Mutating a nanobody against a calcineurin-like phosphoesterase

The nanobody studied here covers a surface of helices and loops on a calcineurin-like phosphoesterase domain-containing protein from Ignavibacteriota. One part of this surface offers aromatic rings, a proline and an asparagine, while a neighbouring part is rich in charged side chains. All structures and binding outcomes described below come from computation, and none has been measured.

The target sequence is: MRLAIISDIHSNLEALEKSLEVVAEQKVDKVVCLGDIIGYGANPNECIELVREATPHVLLGNHDEAALDLSKTEYFNPFARVAAEWTNKELTKANAEYVQGLPYTLELDGLLFVHSSPFEPDAWHYVLSVADAQFNFDYFTQATCFIGHSHVPHVFCDDGYTREFAAGKKFIINVGSVGQPRDNDWRLSLGIVDTGRWSYENIRSDYDVEKAAEKIRKAGLPKALADRLLMGR

The starting nanobody is: QVQLVESGGGLVQAGGSLRLSCAASGITVSDADSGWYRQAPGKERELVAGISGGRGHTYYADSVKGRFTISRDNAKNTVYLQMNSLKPEDTAVYYCAAEGINDYATLYWGQGTQVTVSS

Folding the sequences together gives this model.
């Protein structure tokens, strides 16, 4: 079974379109979206519609939840909160209803999928370090859990040091962000897993980042959100 | 460990001014998004002003535009909120917040400082 995993699109239509072209070239059996389809970027409705057409396997992220319920933005950083409020006003009723129905977790082909963490998926905990991953290995039984949320791709193994996906070991794998990378590489990030060959690849690809940034500026969203796309921050 | 310490709150008459300070340790304010929030009794915490890491792009809530200014002093690792033309409606506990270690991973909060504007 060969799966493509996308996450943290953040209303970045240019990155999403390019990521789906890359996925099509990979000849996968299924596509999974880990959530945060929206927030930050200028194309929330278009990204929801495109994800919905691309796959039935879609999870809820914290920015998706917050755009529907602004009380969830009480503790957001200033620019994330502004973007969530703007997104709430921009969403069509049909797209808001679709996002409302998204699950926190998905098990598919013996793999676990969650936006943030297997421990308390609806509390949006980050898995950033080996120590965070070690704690989380106790909260799922599948061989591998795929996550997003931090926008930084990484492979964690329960032995604390292995970085290469293999049969017979337990992993937490962050696929990074399609629409807002934060590892100082502006290129979109996505994952390809093959359970028949026991292989995993994090793919980075360029996209029209200048167009995405210009749309943020033209929408009247905070300019910081446009600038950071260019820097991968 | 990250620590944010607010100061500068107090009682002031309407039309007056106050300057709030948020001294940070454990993070570098020039590298992180930060902001000022406020919470009046019985209300949700609301964003008042924000300043981005790097270039220092600012944001202001409509209710404070033209009256409040957010700024930072990178050498002192401190974020400021200059509050002018204060109104009784500005009465609240004011909180400083800043992003943690991995950019947007964790938002850290100060203890809050009371601002009371009397008519």
């Amino acid at each position: 079974m060969r799966l493509a995993i996308i996450s943290d699109i953040h209303s970045n239509l240019e990155a999403l379109e390019k990521s789906l072209e890359v996925v099509a070239e990979q000849k996968v059996d299924k596509v999974v979206c880990l959530g945060d389809i929206i927030g930050y970027g200028a194309n929330p409705n278009e990204c929801i519609e495109l994800v919905r057409e691309a796959t039935p396997h879609v999870l809820l992220g914290n920015h998706d939840e917050a755009a529907l319920d602004l009380s969830k933005t009480e503790y957001f950083n200033p620019f994330a909160r502004v973007a969530a409020e703007w997104t709430n006003k921009e969403l069509t009723k049909a797209n808001a209803e679709y996002v409302q129905g998204l699950p926190y977790t998905l098990e598919l082909d013996g793999l676990l999928f969650v936006h943030s963490s297997p421990f308390e998926p609806d509390a949006w905990h980050y898995v950033l370090s080996v120590a965070d991953a070690q704690f989380n290995f106790d909260y799922f039984t599948q061989a591998t859990c795929f996550i997003g949320h931090s926008h930084v791709p990484h492979v964690f193994c329960d032995d604390g040091y292995t970085r290469e996906f293999a049969a017979g070991k337990k992993f937490i794998i962050n696929v990074g962000s399609v629409g807002q990378p934060r590892d100082n590489d502006w290129r979109l990030s996505l994952g390809i897993v093959d359970t028949g060959r026991w292989s995993y690849e994090n793919i980075r690809s360029d996209y029209d980042v200048e167009k995405a940034a210009e749309k943020i500026r033209k929408a009247g969203l905070p300019k910081a959100l446009a600038d950071r796309l260019l820097m991968g921050r | 460990q990250v620590q944010l310490v607010e100061s500068g709150g107090g009682l002031v008459q309407a039309g007056g001014s106050l300057r709030l300070s948020c001294a940070a340790s454990g993070i570098t304010v020039s590298d992180a998004d930060s902001g000022w929030y406020r919470q009046a009794p019985g209300k949700e915490r609301e964003l008042v002003a924000g300043i981005s890491g790097g270039r220092g792009h600012t944001y202001y809530a409509d209710s404070v535009k033209g009256r409040f200014t957010i700024s930072r002093d990178n050498a002192k690792n401190t974020v400021y909120l200059q509050m002018n033309s204060l109104k009784p409606e500005d009465t609240a506990v004011y909180y400083c917040a800043a992003e943690g270690i991995n950019d947007y991973a964790t938002l850290y909060w100060g203890q809050g400082t009371q601002v009371t504007v009397s008519s």

Residues are numbered sequentially along each chain, without an antibody numbering scheme. In the starting model, the nanobody's framework residues Y37, R45, L47 and W109 lie along the target stretch from E74 to R81. From CDR1, D33 rests against target F79 and forms a salt bridge with target R228. In CDR2, S52 also meets target F79, Y59 meets target V82, and R55 and H57 reach the helix bearing target D227. In CDR3, E99 and L107 engage target N77, while Y104 and A105 lie against target R182 and Y126, respectively.

Each variant is made from the best design so far, the incumbent, and is compared with it. Mutations are always in the nanobody.

The first variant combines G54->L in CDR2 with N102->D in CDR3, and predicted affinity falls sharply. Neither original residue has a lasting contact with the target, yet the variant cannot be placed on it reliably. Leucine may restrict a loop that depends on glycine's flexibility, or the new charge may disturb CDR3, but the contacts do not explain the loss.

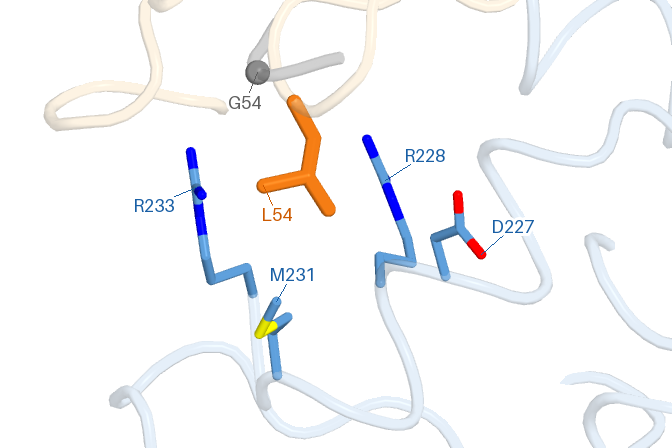
G54->L near target D227, R228, M231 and R233, with the old residue in gray, the new one in orange and the target's residues in blue. Throughout, dashed lines are the polar contacts of just the one model drawn; the discussion ignores those that don't recur across predictions.

Pairing G54->L with A32->S in CDR1 also makes predicted affinity fall, though less steeply. Nanobody A32 has no consistent target partner either, and again no dependable binding mode emerges. Suspicion rests on the leucine that both variants share, although neither tests it alone.

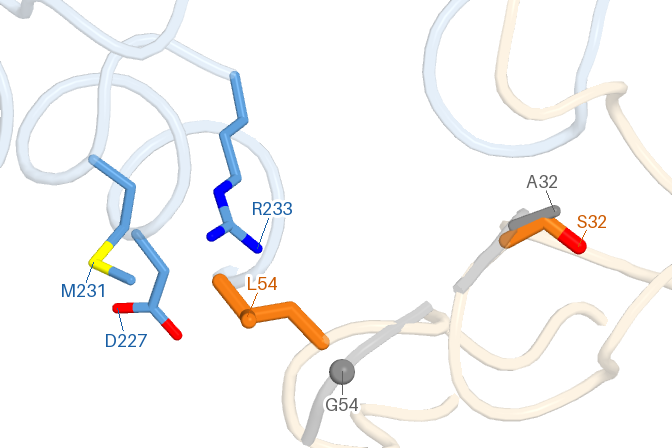
G54->L and A32->S, shown with target D227, M231 and R233.

With D33->K in CDR1 and A105->Y in CDR3, predicted affinity drops a long way. Lysine puts a positive charge where aspartate paired with target R228, so an attraction probably becomes a repulsion. Tyrosine needs much more room than the alanine that lay against target Y126. The modelled complex is too uncertain to show new contacts, and either mutation could be responsible.

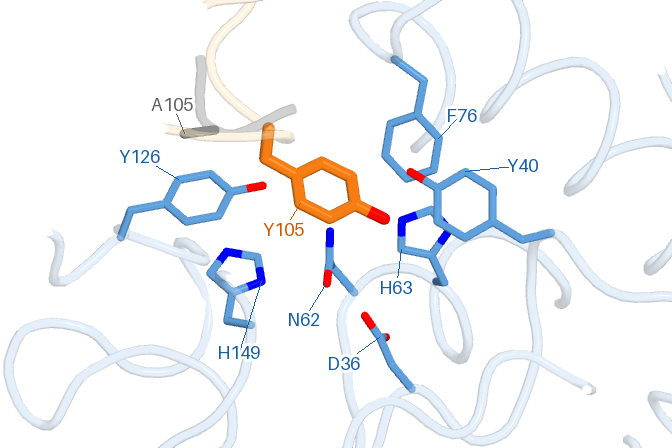
A105->Y laid onto the incumbent's pose, among target residues including H63, F76, Y126 and H149.

The single mutation G35->L, in CDR1, brings a large fall in predicted affinity. The glycine only grazes target P78, and the leucine variant finds no convincing fit. A light contact need not mean that there is a cavity to fill: glycine may suit this spot because there is little room for a side chain.

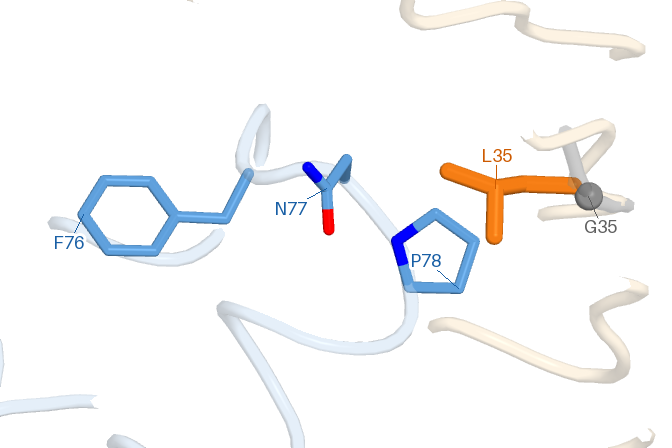
G35->L overlaid on the incumbent's pose beside target F76, N77 and P78.

Next come H57->K in CDR2 and A105->F in CDR3, and predicted affinity falls steeply. The histidine lay against target K223 and A224 and hydrogen-bonded to target D227. Lysine could in principle pair with that aspartate, but it gives up the ring and brings a positive charge near target K223. Phenylalanine again puts bulk beside target Y126. With no trustworthy structure for the variant, the two effects cannot be separated.

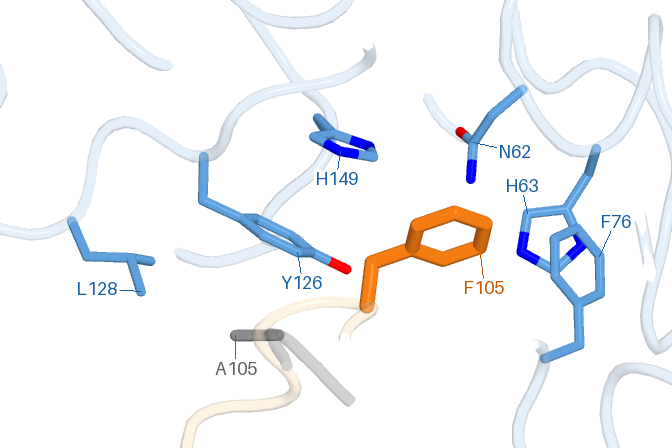
A105->F with target N62, H63, F76, Y126, L128 and H149.

When R55->L in CDR2 is combined with A105->G in CDR3, predicted affinity rises. The arginine's salt bridge to target D227 gives way to a glancing contact from leucine, and glycine only brushes target Y126, where alanine sat against it. Both positions lose contact, so their direct interactions do not account for the gain.

The loops may instead settle better: in this design, nanobody D33 also hydrogen-bonds to target N77, and nanobody Y104 reaches target V152 and the backbone of target R182. Neither mutation can take the credit alone. Both are carried forward in the new incumbent.

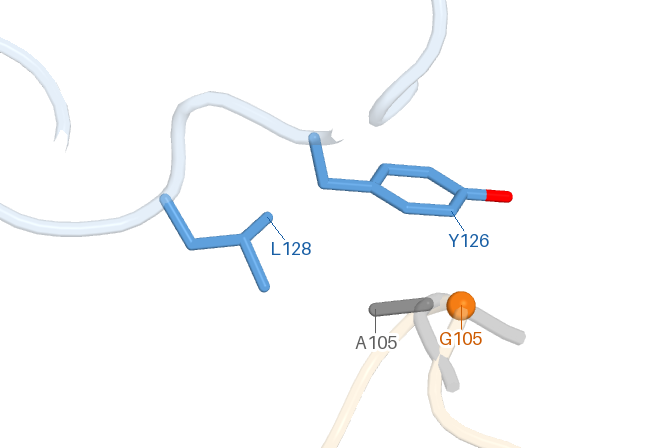
A105->G beside target Y126 and L128.

Introducing D33->W in CDR1 and Y104->V in CDR3 sends predicted affinity far below that of the new incumbent. Tryptophan cannot replace the aspartate's salt bridge to target R228 and may crowd target N77 and F79. Valine is probably too short to reproduce the tyrosine's packing on target V152 and R182, and it has no hydroxyl to offer the latter's backbone. These are inferences from the old contacts, since the variant's placement is unresolved.

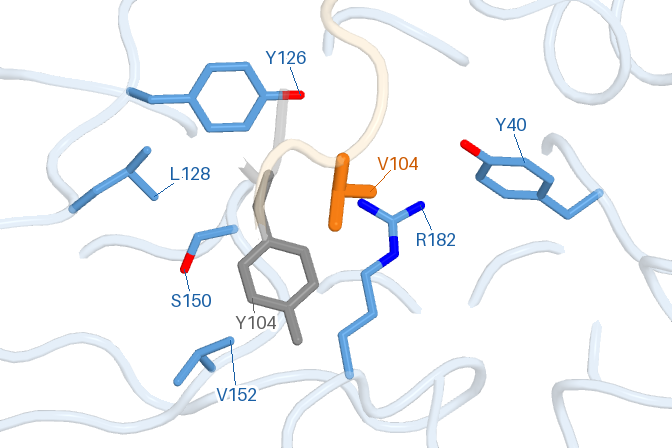
Y104->V laid onto the incumbent's pose, with target residues including Y126, V152 and R182.

For G35->D in CDR1 together with I101->R in CDR3, the fall in predicted affinity is again large. The glycine made only faint contact with target P78, as did the isoleucine with target R233, and the variant has no well-defined position on the target. Aspartate may bury a charge in a tight space, while arginine may be repelled by target R228 and R233.

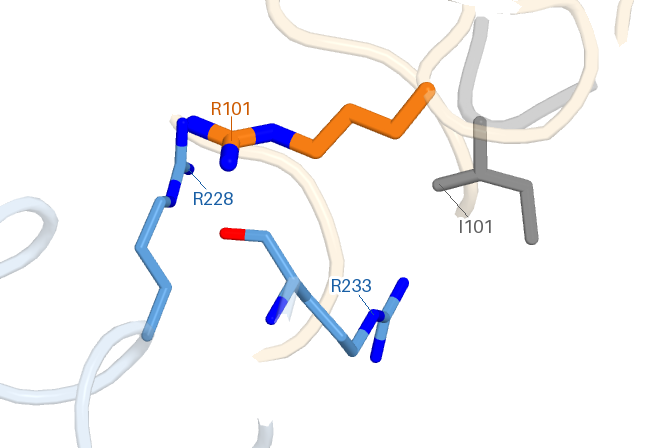
I101->R superimposed on the incumbent's pose near target R228 and R233.

On its own, D33->T in CDR1 lowers predicted affinity greatly. The aspartate hydrogen-bonded to target N77, leaned on target F79 and paired with target R228, linking the two parts of the surface. Threonine is small and polar too, but it is branched and uncharged, and no reliable complex results. This suggests that the carboxylate itself matters.

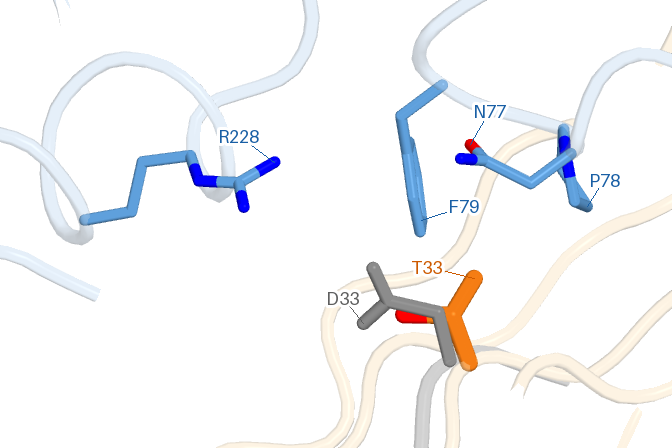
D33->T with target N77, P78, F79 and R228.

At the same position, D33->R makes predicted affinity fall heavily as well. A long, positive side chain replaces the acidic partner of target R228, and the binding mode is again uncertain. Lysine, tryptophan, threonine and arginine differ widely in size and shape, so their shared lack of negative charge is the simplest explanation, although only the last two are tested alone.

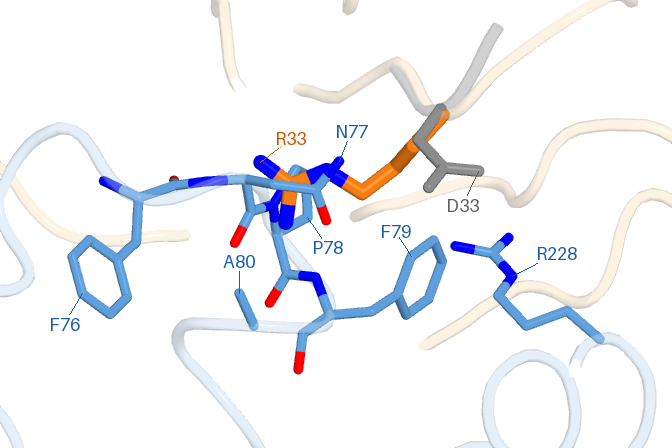
D33->R placed on the incumbent's pose, with target residues including N77, F79 and R228.

The CDR3 mutation I101->L raises predicted affinity. Where isoleucine hardly reached target R233, leucine packs against both target R228 and R233. Elsewhere, nanobody D31 gains a salt bridge with target R233, and nanobody D33 adds packing against target N77.

The two side chains are isomers, but leucine branches one carbon farther from the backbone. That shape probably lies better along the arginines, whose hydrocarbon stems offer a surface for nonpolar contact. The gain belongs to this one mutation, which joins R55->L and A105->G in the incumbent.

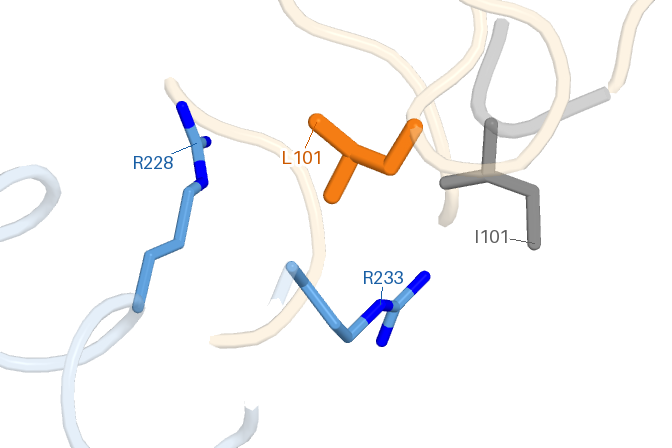
I101->L beside target R228 and R233.

A variant with H57->S in CDR2 and the reversal L101->I in CDR3 shows a steep fall in predicted affinity. Serine keeps the hydrogen bond to target D227 and the contact with target A224 but loses target K223. Isoleucine meets target R233 without reaching target R228. The salt bridge from nanobody D31 disappears, as do the contacts of nanobody D33 with target N77, and new packing by nanobody L55, E99 and L107 does not compensate. The reversal probably explains part of the loss, and the smaller residue at position 57 may add to it.

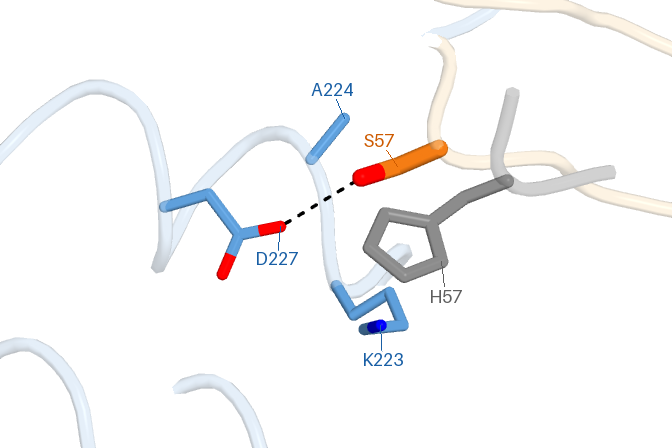
H57->S with target K223, A224 and D227.

Combining G54->L in CDR2 with Y104->P in CDR3 cuts predicted affinity severely. Leucine now touches target M231 and R233, where glycine had no regular partner, and proline lies against target Y126 in place of the tyrosine's contact with target R182. Nanobody L55, H57 and E99 also gain packing. However, nanobody D31 and D33 lose their salt bridges, and D33 loses its hydrogen bond to target N77. The added packing appears to be a poor trade for these polar interactions, whichever mutation displaces them.

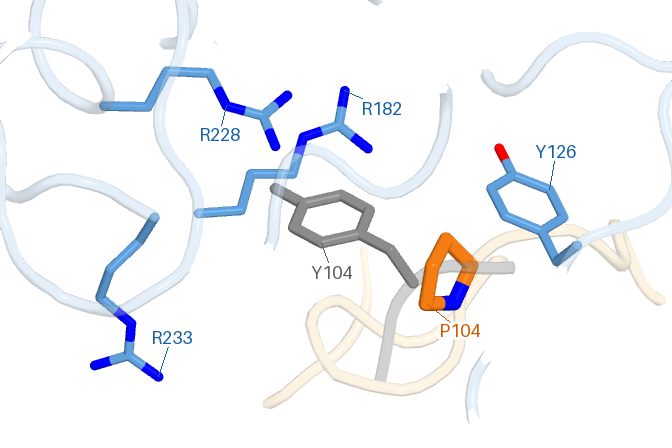
Y104->P with target Y126, R182, R228 and R233.

With T28->S in CDR1 and H57->S in CDR2, predicted affinity falls sharply. Position 28 makes no stable target contact with either side chain. Serine at 57 retains only target A224, losing target K223 and the hydrogen bond to target D227. Nanobody L55, Y104 and L107 pick up packing, but nanobody D31 again loses target R233 and D33 loses target N77, even with leucine at 101. That repeated pattern points toward H57->S, though it is never tested alone.

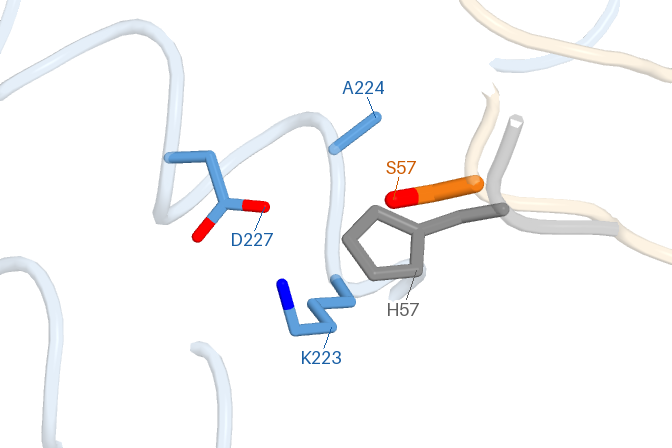
H57->S beside the target helix carrying K223, A224 and D227.

The mutations S52->N in CDR2 and N102->D in CDR3 together produce a large fall in predicted affinity. Serine sat against target F79, and the original asparagine at 102 just skimmed target R233. An aspartate near that arginine looks attractive on paper, but the variant has no credible bound arrangement. The larger residue at 52 may crowd target F79, or N102->D, also present in the first variant, may unsettle CDR3.

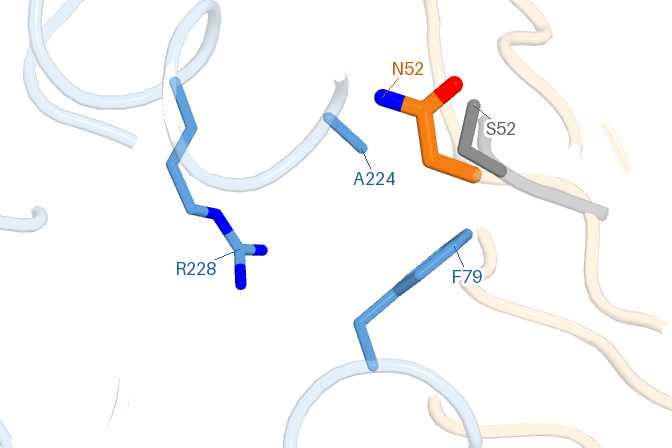
S52->N with target F79, A224 and R228.

The best design overall is therefore the incumbent carrying R55->L, I101->L and A105->G. Its predicted affinity is far higher than that of the starting nanobody, and its interface is modelled with moderate confidence.

Its sequence is: QVQLVESGGGLVQAGGSLRLSCAASGITVSDADSGWYRQAPGKERELVAGISGGLGHTYYADSVKGRFTISRDNAKNTVYLQMNSLKPEDTAVYYCAAEGLNDYGTLYWGQGTQVTVSS

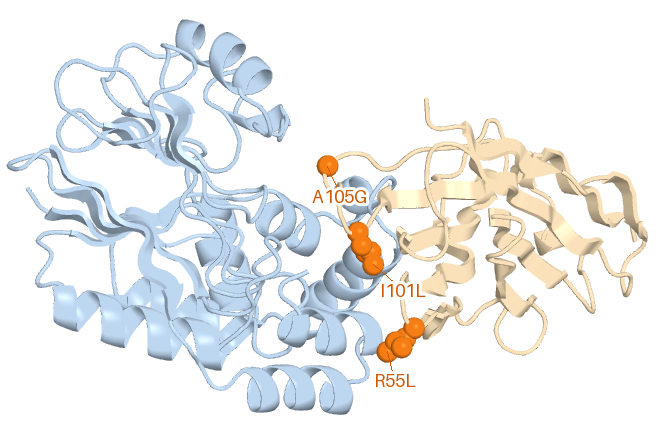
The whole final complex, with the target in pale blue, the nanobody in pale orange and the side chains that differ from the start as orange spheres.

Against this target, the predictions favor a binder that meets target R228 and R233 with both negative charge and well-shaped nonpolar packing. The clearest evidence is for aspartate at nanobody position 33 and for leucine over isoleucine at 101, with D31 supplying a further salt bridge. Paired mutations suggest, less firmly, keeping histidine at 57 against the target helix, tyrosine at 104 against target R182 and a small serine at 52 against target F79. Leucine at 55 and glycine at 105 are favored as a pair. Nanobody Y37, R45, L47, Y59, E99, L107 and W109 cover the target from E74 to V82, but no variant tests them.

The predictions argue most directly against removing the acid at nanobody position 33 or putting leucine in place of glycine at 35. They also disfavor variants containing aspartate at 35 or 102, leucine at 54, arginine at 101 or an aromatic ring at 105, though each of these comes with another mutation. Overall, they favor keeping the small positions small and adding packing only where it preserves the polar contacts with target N77, R228 and R233.